# Tuning a minibinder against an Asp23/Gls24 family protein

The starting design is a 68-residue minibinder that lays a strand along the edge of its target's sheet and rests two helices beside it. The target is an Asp23/Gls24 family envelope stress response protein from Peptostreptococcaceae, possibly just one domain. All structures and binding effects here are computed, not measured.

Target: MENNNCGQIKISNEVVSTIAWIAALEVEGVESSQSIADKLLKNNGVKIQLEEEVVTVDIMVVVKFGFAIPDVAFKVQENVKNAVETMTGLDVSQVNIHVQGVSFKKDKEEAKKN

Starting binder: SSSAKVRRRLRKAMIEALEEVIEKIDDDDEKFDVKVAVEDEDGTPFGIILDGFPKEILKMILKELKSN

In silico complex, binder last:
């Protein structure tokens, strides 16, 4: 019985981009509201270049007001690299974080209903 | 502490890049990219691009970075 589908699974750009995107949105200070996240994804918010198990990641984010861009970007790079390498075994050779804007809402207004 | 060193280098690099770009902008209505690259603790290159920001927003970002 031949079942070639159960062999080795290649990592696709789509899988890597999904892992990277989720990891970026987990970072405190990254705007993760559904409306903003959907807009970024529609505009190629994650780009993956995969070559010989080496990955370059380009991610679009919006930074929440009140957070320092360098600190947020560092945490995004750290979390994305760790998630991609851990979950796929690929080597992340570069992460580029494209800051598209800064949101003006503060967390207090969204949290006051709780 | 190694992450703190990377963050300090990144902040300094961003300030320098913003100052350079802002000095070169002649038209207040144009939007510009600011690009910064550093290496993380493992030596992995990592870039930040402020994508298509007007000069006045770049100035606000610079002022905020310098005040901290």
């Amino acid at each position: 019985m031949e079942n070639n589908n159960c062999g080795q699974i290649k990592i696709s750009n789509e899988v890597v981009s999904t892992i990277a995107w989720i990891a970026a949105l987990e970072v405190e200070g990254v705007e993760s509201s559904q409306s903003i996240a959907d807009k970024l994804l529609k505009n190629n918010g994650v780009k993956i270049q995969l070559e010989e198990e080496v990955v370059t990641v380009d991610i679009m984010v919006v930074v929440k007001f009140g957070f320092a861009i360098p600190d947020v970007a560092f945490k995004v790079q750290e979390n994305v690299k760790n998630a991609v390498e851990t979950m796929t075994g690929l080597d992340v050779s570069q992460v580029n974080i494209h800051v598209q804007g800064v949101s003006f809402k503060k967390d207090k207004e969204e949290a006051k209903k709780n | 502490s190694s992450s703190a060193k990377v963050r300090r280098r990144l902040r300094k690099a961003m300030i320098e890049a913003l100052e350079e770009v802002i000095e070169k902008i002649d038209d207040d209505d144009e939007k510009f990219d600011v690009k910064v690259a550093v290496e993380d603790e493992d030596g992995t290159p990592f870039g930040i691009i402020l994508d298509g920001f007007p000069k006045e927003i770049l100035k606000m970002i610079l002022k905020e970075l310098k005040s901290n």

The binder's second strand pairs with the target's Val95, Ile97 and Val99. Its helices cover Ile69, Pro70 and Phe74 on a target helix, while its Asp40 and Asp42 form salt bridges with the target's Lys81. Mutations are always in the binder, and the partners they touch belong to the target.

## Arg11Ala/Pro45Leu/Gly47Asn

Arg11, in the first helix, grazes the target's Pro70. On the pairing strand, Pro45 and Gly47 make backbone hydrogen bonds, and Pro45 touches Gln94. The mutant should come out about level with the starting design. Leu45 adds a backbone bond to Ser93 and Asn47 bonds to Asn96, but the binder's Asp40 releases Gln77, so gains and losses may cancel.

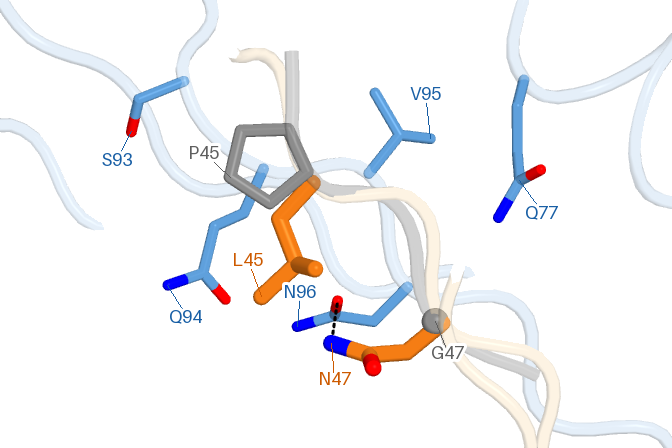
Gly47Asn and Pro45Leu beside the target's Ser93 to Asn96, with old side chains gray, new ones orange and target residues blue. The close-ups each come from a single predicted structure, whose polar contacts are dashed; a bond that most other predictions lack is treated as absent in the text.

## Ser3Pro/Met14Ala/Phe46Asn

Ser3 touches the target's Phe74, Met14 covers Ile69 and Pro70, and Phe46 lies against Phe74 and Gln77. Edited this way, the binder is predicted to bind far less strongly. No reliable binding arrangement emerges, plausibly because two large hydrophobic side chains disappear together.

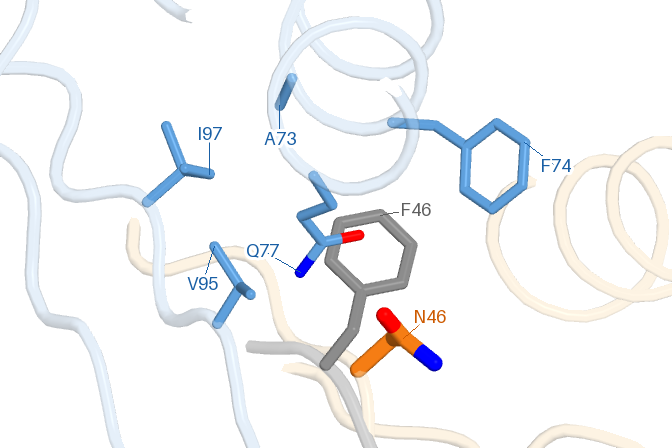
Phe46Asn near the target's Phe74 and Gln77.

## Phe46Leu/Leu50Met/Leu65Gly

Phe46 meets the target's Phe74 and Gln77, Leu50 sits against Ile69 and Val99, and Leu65, in the second helix, covers Pro70. These mutations lower the predicted affinity. Leu46 and Met50 keep their partners, but Gly65 leaves Pro70 and the binder's Asp51 loses its bonds to Val99 and Gln100. The end of the strand pairing seems to loosen.

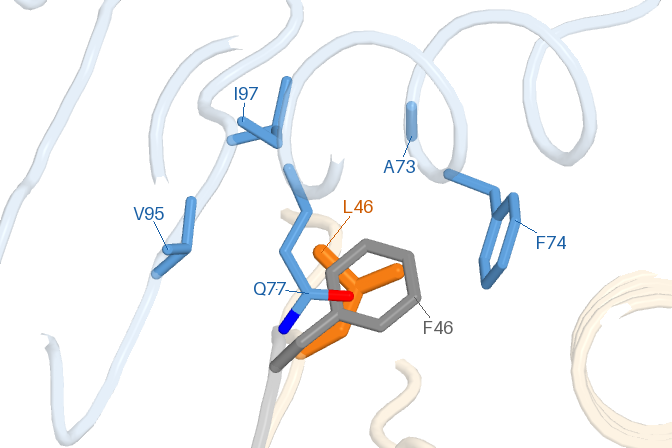
Phe46Leu with the target's Ala73, Phe74 and Gln77.

## Leu10Phe/Phe46Met/Phe53Ile

Leu10 rests on the target's Pro70, Phe46 on Phe74 and Gln77, and Phe53, in a loop, spans Val99 to Gly101. Predicted binding is greatly impaired. Phe10 and Met46 retain their partners, but Ile53 no longer reaches Val99, and the binder's Met14 leaves Ile69. The contacts do not single out a cause.

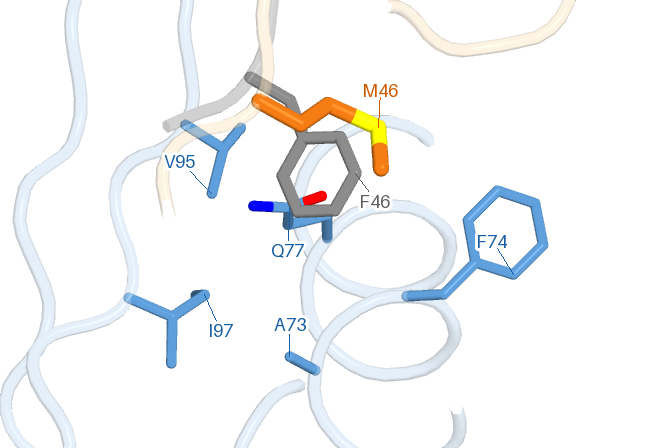
Phe46Met facing the target's Phe74 and Gln77.

## Ile49Phe/Leu50Phe/Leu65Tyr

Ile49 lies against the target's His98, Leu50 against Ile69 and Val99, and Leu65 against Pro70. With all three made aromatic, the binder is expected to bind much worse. Phe49 also reaches Asn96, and Tyr65 bonds to Ile69's backbone. Despite these additions, the rings may crowd the interface.

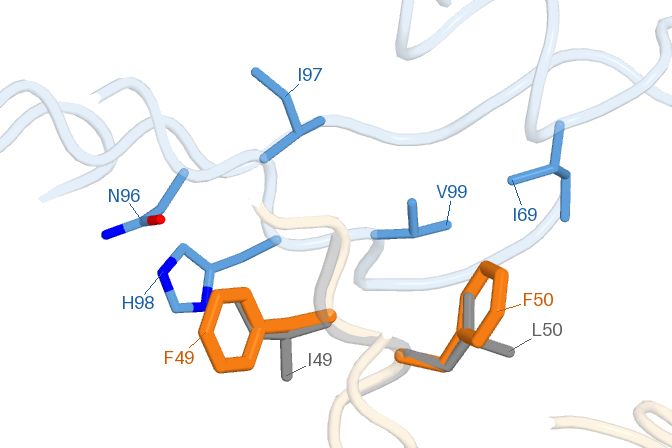
Ile49Phe and Leu50Phe by the target's Ile69, His98 and Val99.

## Leu10Gln

This step changes only Leu10, which covers the target's Pro70. It should fall behind the starting design. Gln10 merely brushes Pro70 and Phe74, and the binder's Met14 loses Ile69. In this arrangement, glutamine apparently surrenders hydrophobic contact without finding a polar partner.

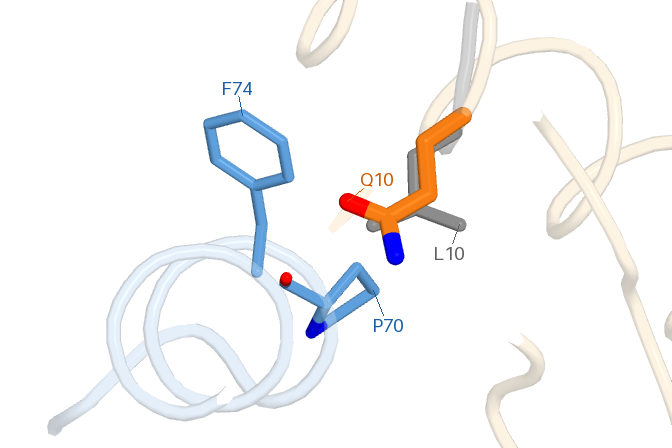
Leu10Gln beside the target's Pro70 and Phe74.

## Arg7Tyr/Leu10Tyr/Phe46Tyr

Arg7 forms a salt bridge with the target's Asp71 and leans on Phe74. Leu10 touches Pro70, and Phe46 touches Phe74 and Gln77. The mutant is predicted to bind much less strongly. Tyr7 trades the salt bridge for a hydrogen bond and leaves Phe74, while the other tyrosines keep their partners. Together, the rings may be too bulky against the target helix.

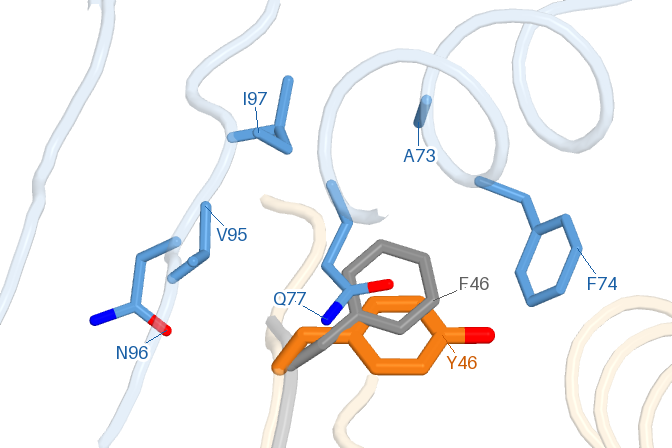
Phe46Tyr among the target's Phe74, Gln77 and Val95.

## Leu10Gln/Pro45Lys/Phe46Leu

Leu10 contacts the target's Pro70, Pro45 contacts Gln94 and Val95, and Phe46 contacts Phe74 and Gln77. This combination raises predicted affinity and becomes the best design so far. The binder shifts: Gln10 now hydrogen-bonds to Gln77, Leu46 stays against Gln77, and the binder's Arg11 forms a salt bridge with Asp71. Lys45 has the backbone NH that proline lacks and pairs with Ser93. Since Leu10Gln alone was unfavorable, its value probably depends on the accompanying changes.

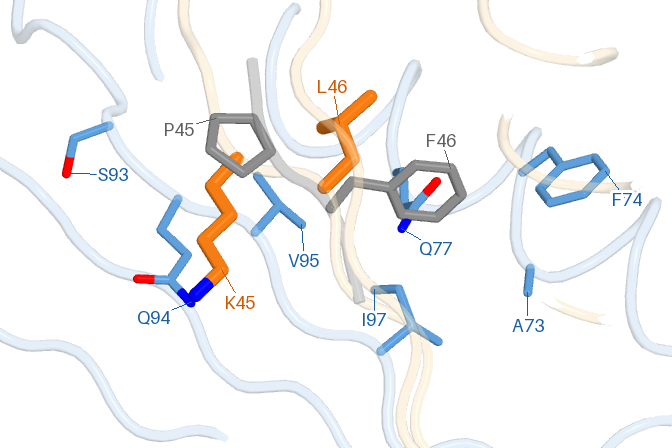
Phe46Leu and Pro45Lys near the target's Gln77, Ser93 and Val95.

## Gly47Met/Ile48Val/Phe53Ile

Gly47's backbone bonds to the target's Gln77, Val95 and Ile97. Ile48 meets Ala73, Phe74 and Gln77, and Phe53 spans Val99 to Gly101. Modelled binding is impaired relative to the best design so far. Met47 keeps the backbone bonds, but Val48 loses Gln77 and Ile53 holds only Gln100, suggesting that the smaller side chains cover too little.

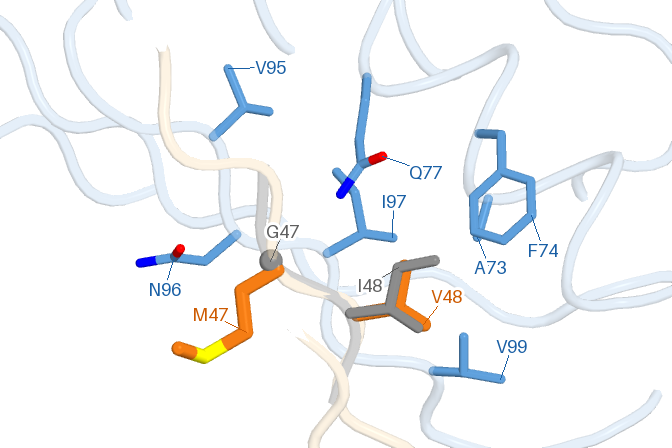
Gly47Met and Ile48Val with the target's Ala73, Gln77 and Asn96.

## Asp42Gly/Asp51Asn/Phe53Met

Asp42 pairs with the target's Lys81, Asp51 bonds to His98, Val99 and Gln100, and Phe53 covers Val99 to Gly101. The mutant should bind about equally well and is not kept. Gly42 gives up the salt bridge, which seems dispensable. Asn51 retains the Val99 and Gln100 bonds, and Met53 still reaches Val99.

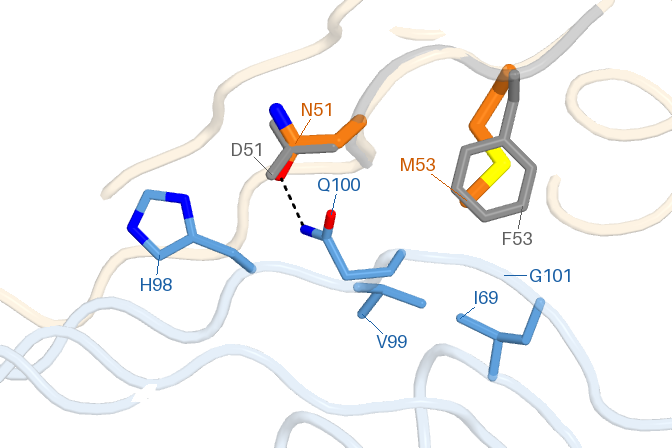
Asp51Asn and Phe53Met along the target's His98 to Gly101.

## Arg7Leu/Asp42Glu/Glu64Ile

Arg7 now touches only the target's Phe74, Asp42 pairs with Lys81, and Glu64, in the second helix, meets Ala68. The mutant is predicted to come out ahead, and all three changes carry forward. Leu7 lies against Asp71 and Phe74, Glu42 keeps the salt bridge despite approaching Glu85, and Ile64 reaches the target's Phe65 and Gly66. Added hydrophobic contact is a likely reason, though no mutation is isolated.

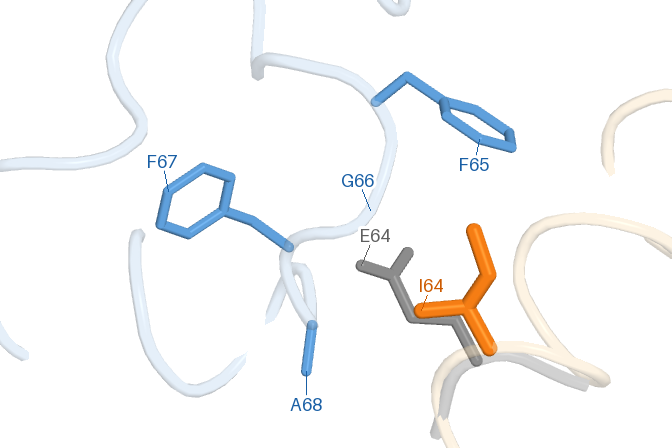
Glu64Ile beside the target's Phe65 to Ala68, with the old binder overlaid on the new pose.

## Leu65Ile

The binder's Leu65 sits on the target's Pro70. With isoleucine there, it is expected to bind more strongly, making this the best design so far. Ile65 keeps Pro70, and the binder's Ile61 gains Val102. The different branching may seat the second helix more snugly.

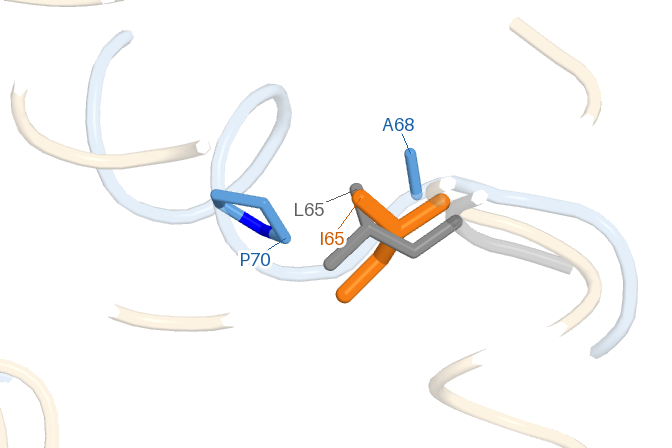
Leu65Ile beside the target's Ala68 and Pro70.

## Gly47His/Ile49Asn/Asp51Tyr

Gly47, Ile49 and Asp51 all pair with the target strand, with Ile49 also touching His98 and Asp51 bonding to Gln100. These mutations reduce predicted affinity. His47 and Asn49 preserve their pairing, but Tyr51 loses both the Val99 and Gln100 bonds, the likeliest source of the drop.

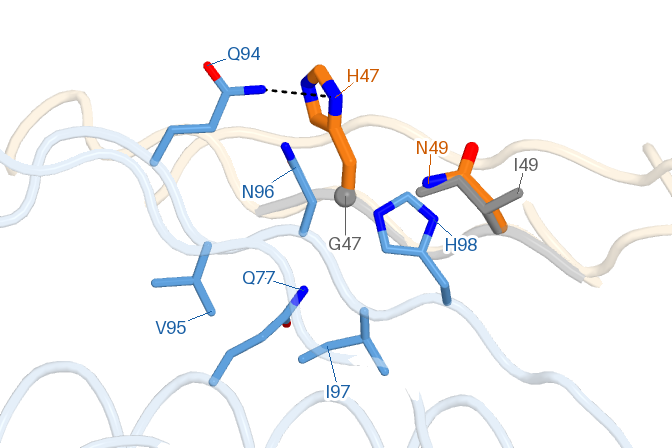
Gly47His and Ile49Asn along the target's Gln94 to His98.

## Ile49Thr

Ile49 pairs with the target's Ile97 and Val99 and rests against His98. Predicted binding is essentially preserved, and isoleucine stays. Thr49 maintains the pairing and hydrogen-bonds to His98, so a polar contact can apparently substitute for a hydrophobic one.

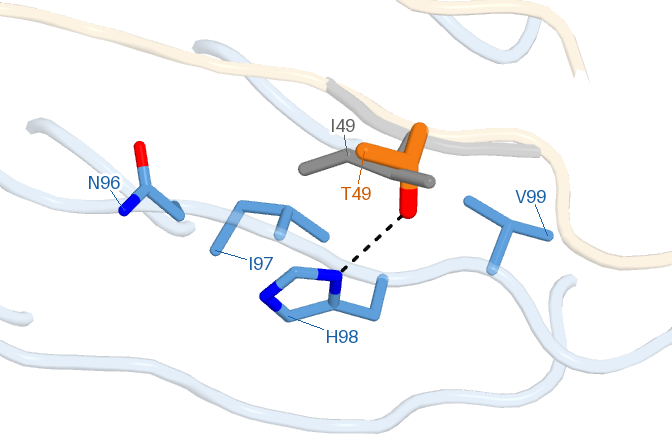
Ile49Thr next to the target's His98.

## Gln10Arg/Leu46Gly/Ile65Val

Gln10 bonds to the target's Gln77, Leu46 meets Phe74 and Gln77, and Ile65 covers Pro70. The mutant is predicted to bind far worse. Arg10 and Val65 keep those partners, but Gly46 makes only glancing contact, and the binder's Ser3 and Glu42 lose their grip. Removing the side chain at 46 probably leaves a central hole.

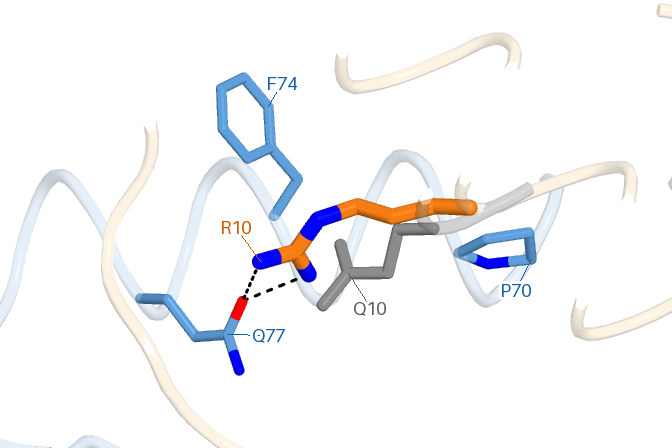
Gln10Arg near the target's Phe74 and Gln77.

## Ile49Val

This step shortens Ile49, the side chain against the target's His98. It should be roughly level with the best design so far, which stands. Val49 makes the same contacts, suggesting that the extra carbon contributes little.

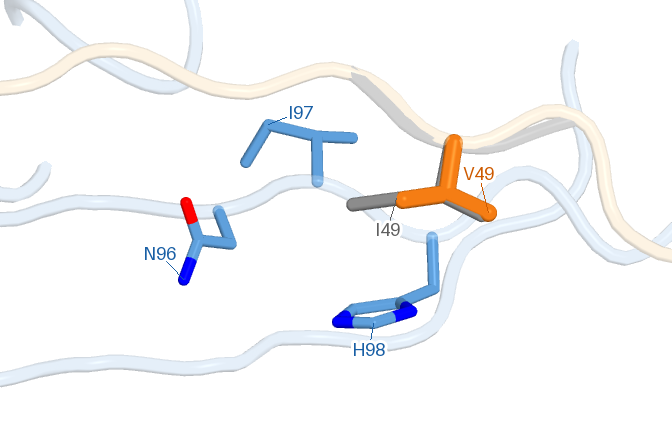
Ile49Val beside the target's Asn96 to His98.

## Leu7Phe

Leu7 lies against the target's Asp71 and Phe74. With phenylalanine, the binder is expected to bind about as strongly, so leucine remains. Phe7 also reaches Pro70, but the binder's Arg11 loses its salt bridge with Asp71, perhaps offsetting the gain.

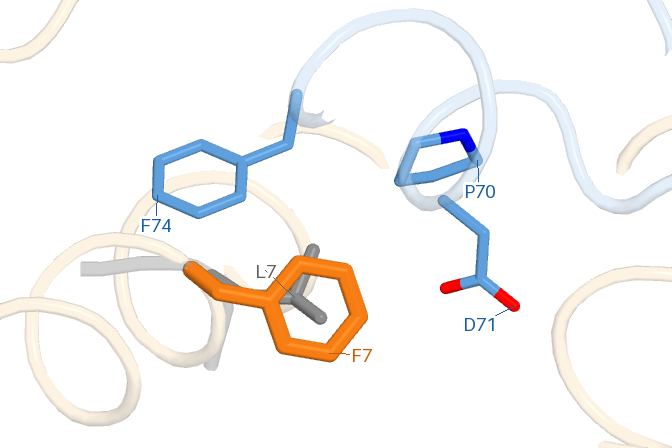
Leu7Phe with the target's Pro70, Asp71 and Phe74.

## Glu42Asp/Leu46Tyr/Met60Leu

Glu42 sits by the target's Lys81 and Glu85, Leu46 meets Phe74 and Gln77, and Met60 covers Phe65, Val102 and Phe104. Predicted affinity hardly changes, and the mutations are not kept. Asp42 disengages, Tyr46 loses Phe74, and Leu60 loses Val102. The contacts do not explain why this costs so little.

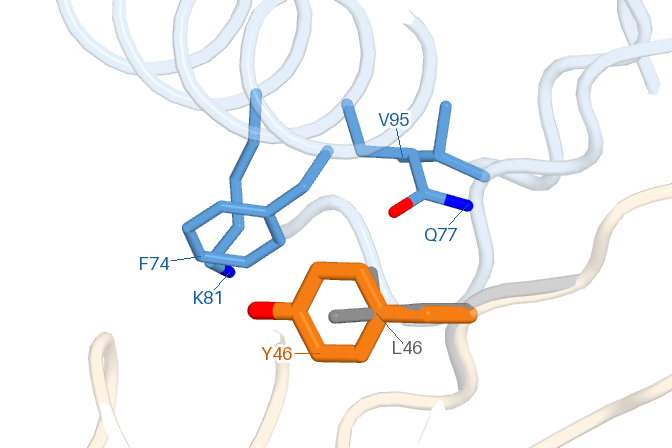
Leu46Tyr near the target's Phe74 and Gln77.

## Asp28Pro

Asp28 sits in a binder loop with no lasting target contact. Modelled binding is about the same, and aspartate stays. Pro28 is likewise out of reach, presumably why it matters so little.

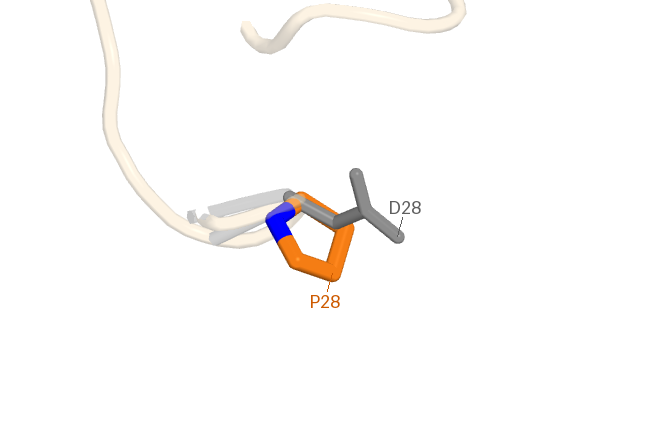
Asp28Pro, with no target residue close enough to draw.

## What this target wants from a binder

The best design carries Arg7Leu/Leu10Gln/Asp42Glu/Pro45Lys/Phe46Leu/Glu64Ile/Leu65Ile and is predicted to bind far better than the start, with a confidently modelled interface.

Final binder: SSSAKVLRRQRKAMIEALEEVIEKIDDDDEKFDVKVAVEDEEGTKLGIILDGFPKEILKMILKIIKSN

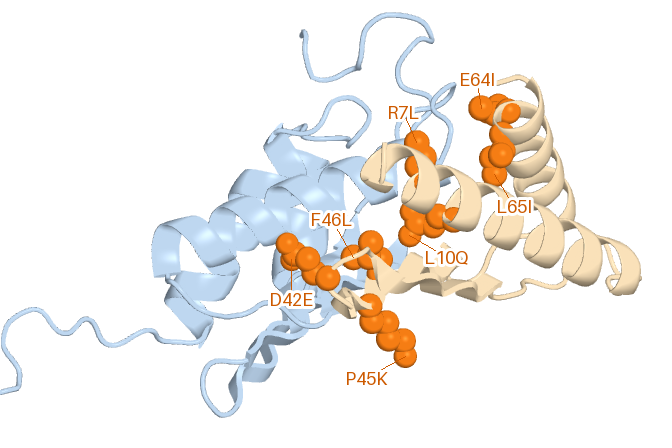
The final complex, with the target pale blue, the binder pale orange and changed side chains as orange spheres.

The predictions favor unbroken backbone pairing from binder positions 45 to 51 along the target's Ser93 to Val99. Position 45 pairs further without proline, 49 accepts isoleucine, valine or threonine, and 51 suits a short polar side chain that bonds to Gln100.

They also favor hydrophobic cover beside that strand: binder positions 7 and 46 on the target's Phe74, 14 and 48 on Pro70, 50 and 53 on Val99, and 60 and 64 on the target's Phe65. Isoleucine at binder position 65, over Pro70, is the only gain traced to a single mutation. Glutamine at 10 works when it can reach Gln77, whereas the salt bridge from 42 to Lys81 appears optional.

The predictions argue against glycine or asparagine at 46, glycine at 65, tyrosine at 51, isoleucine at 53, and several new aromatic rings at once. Those warnings all come from combined mutations, so each marks a suspect rather than an established cause.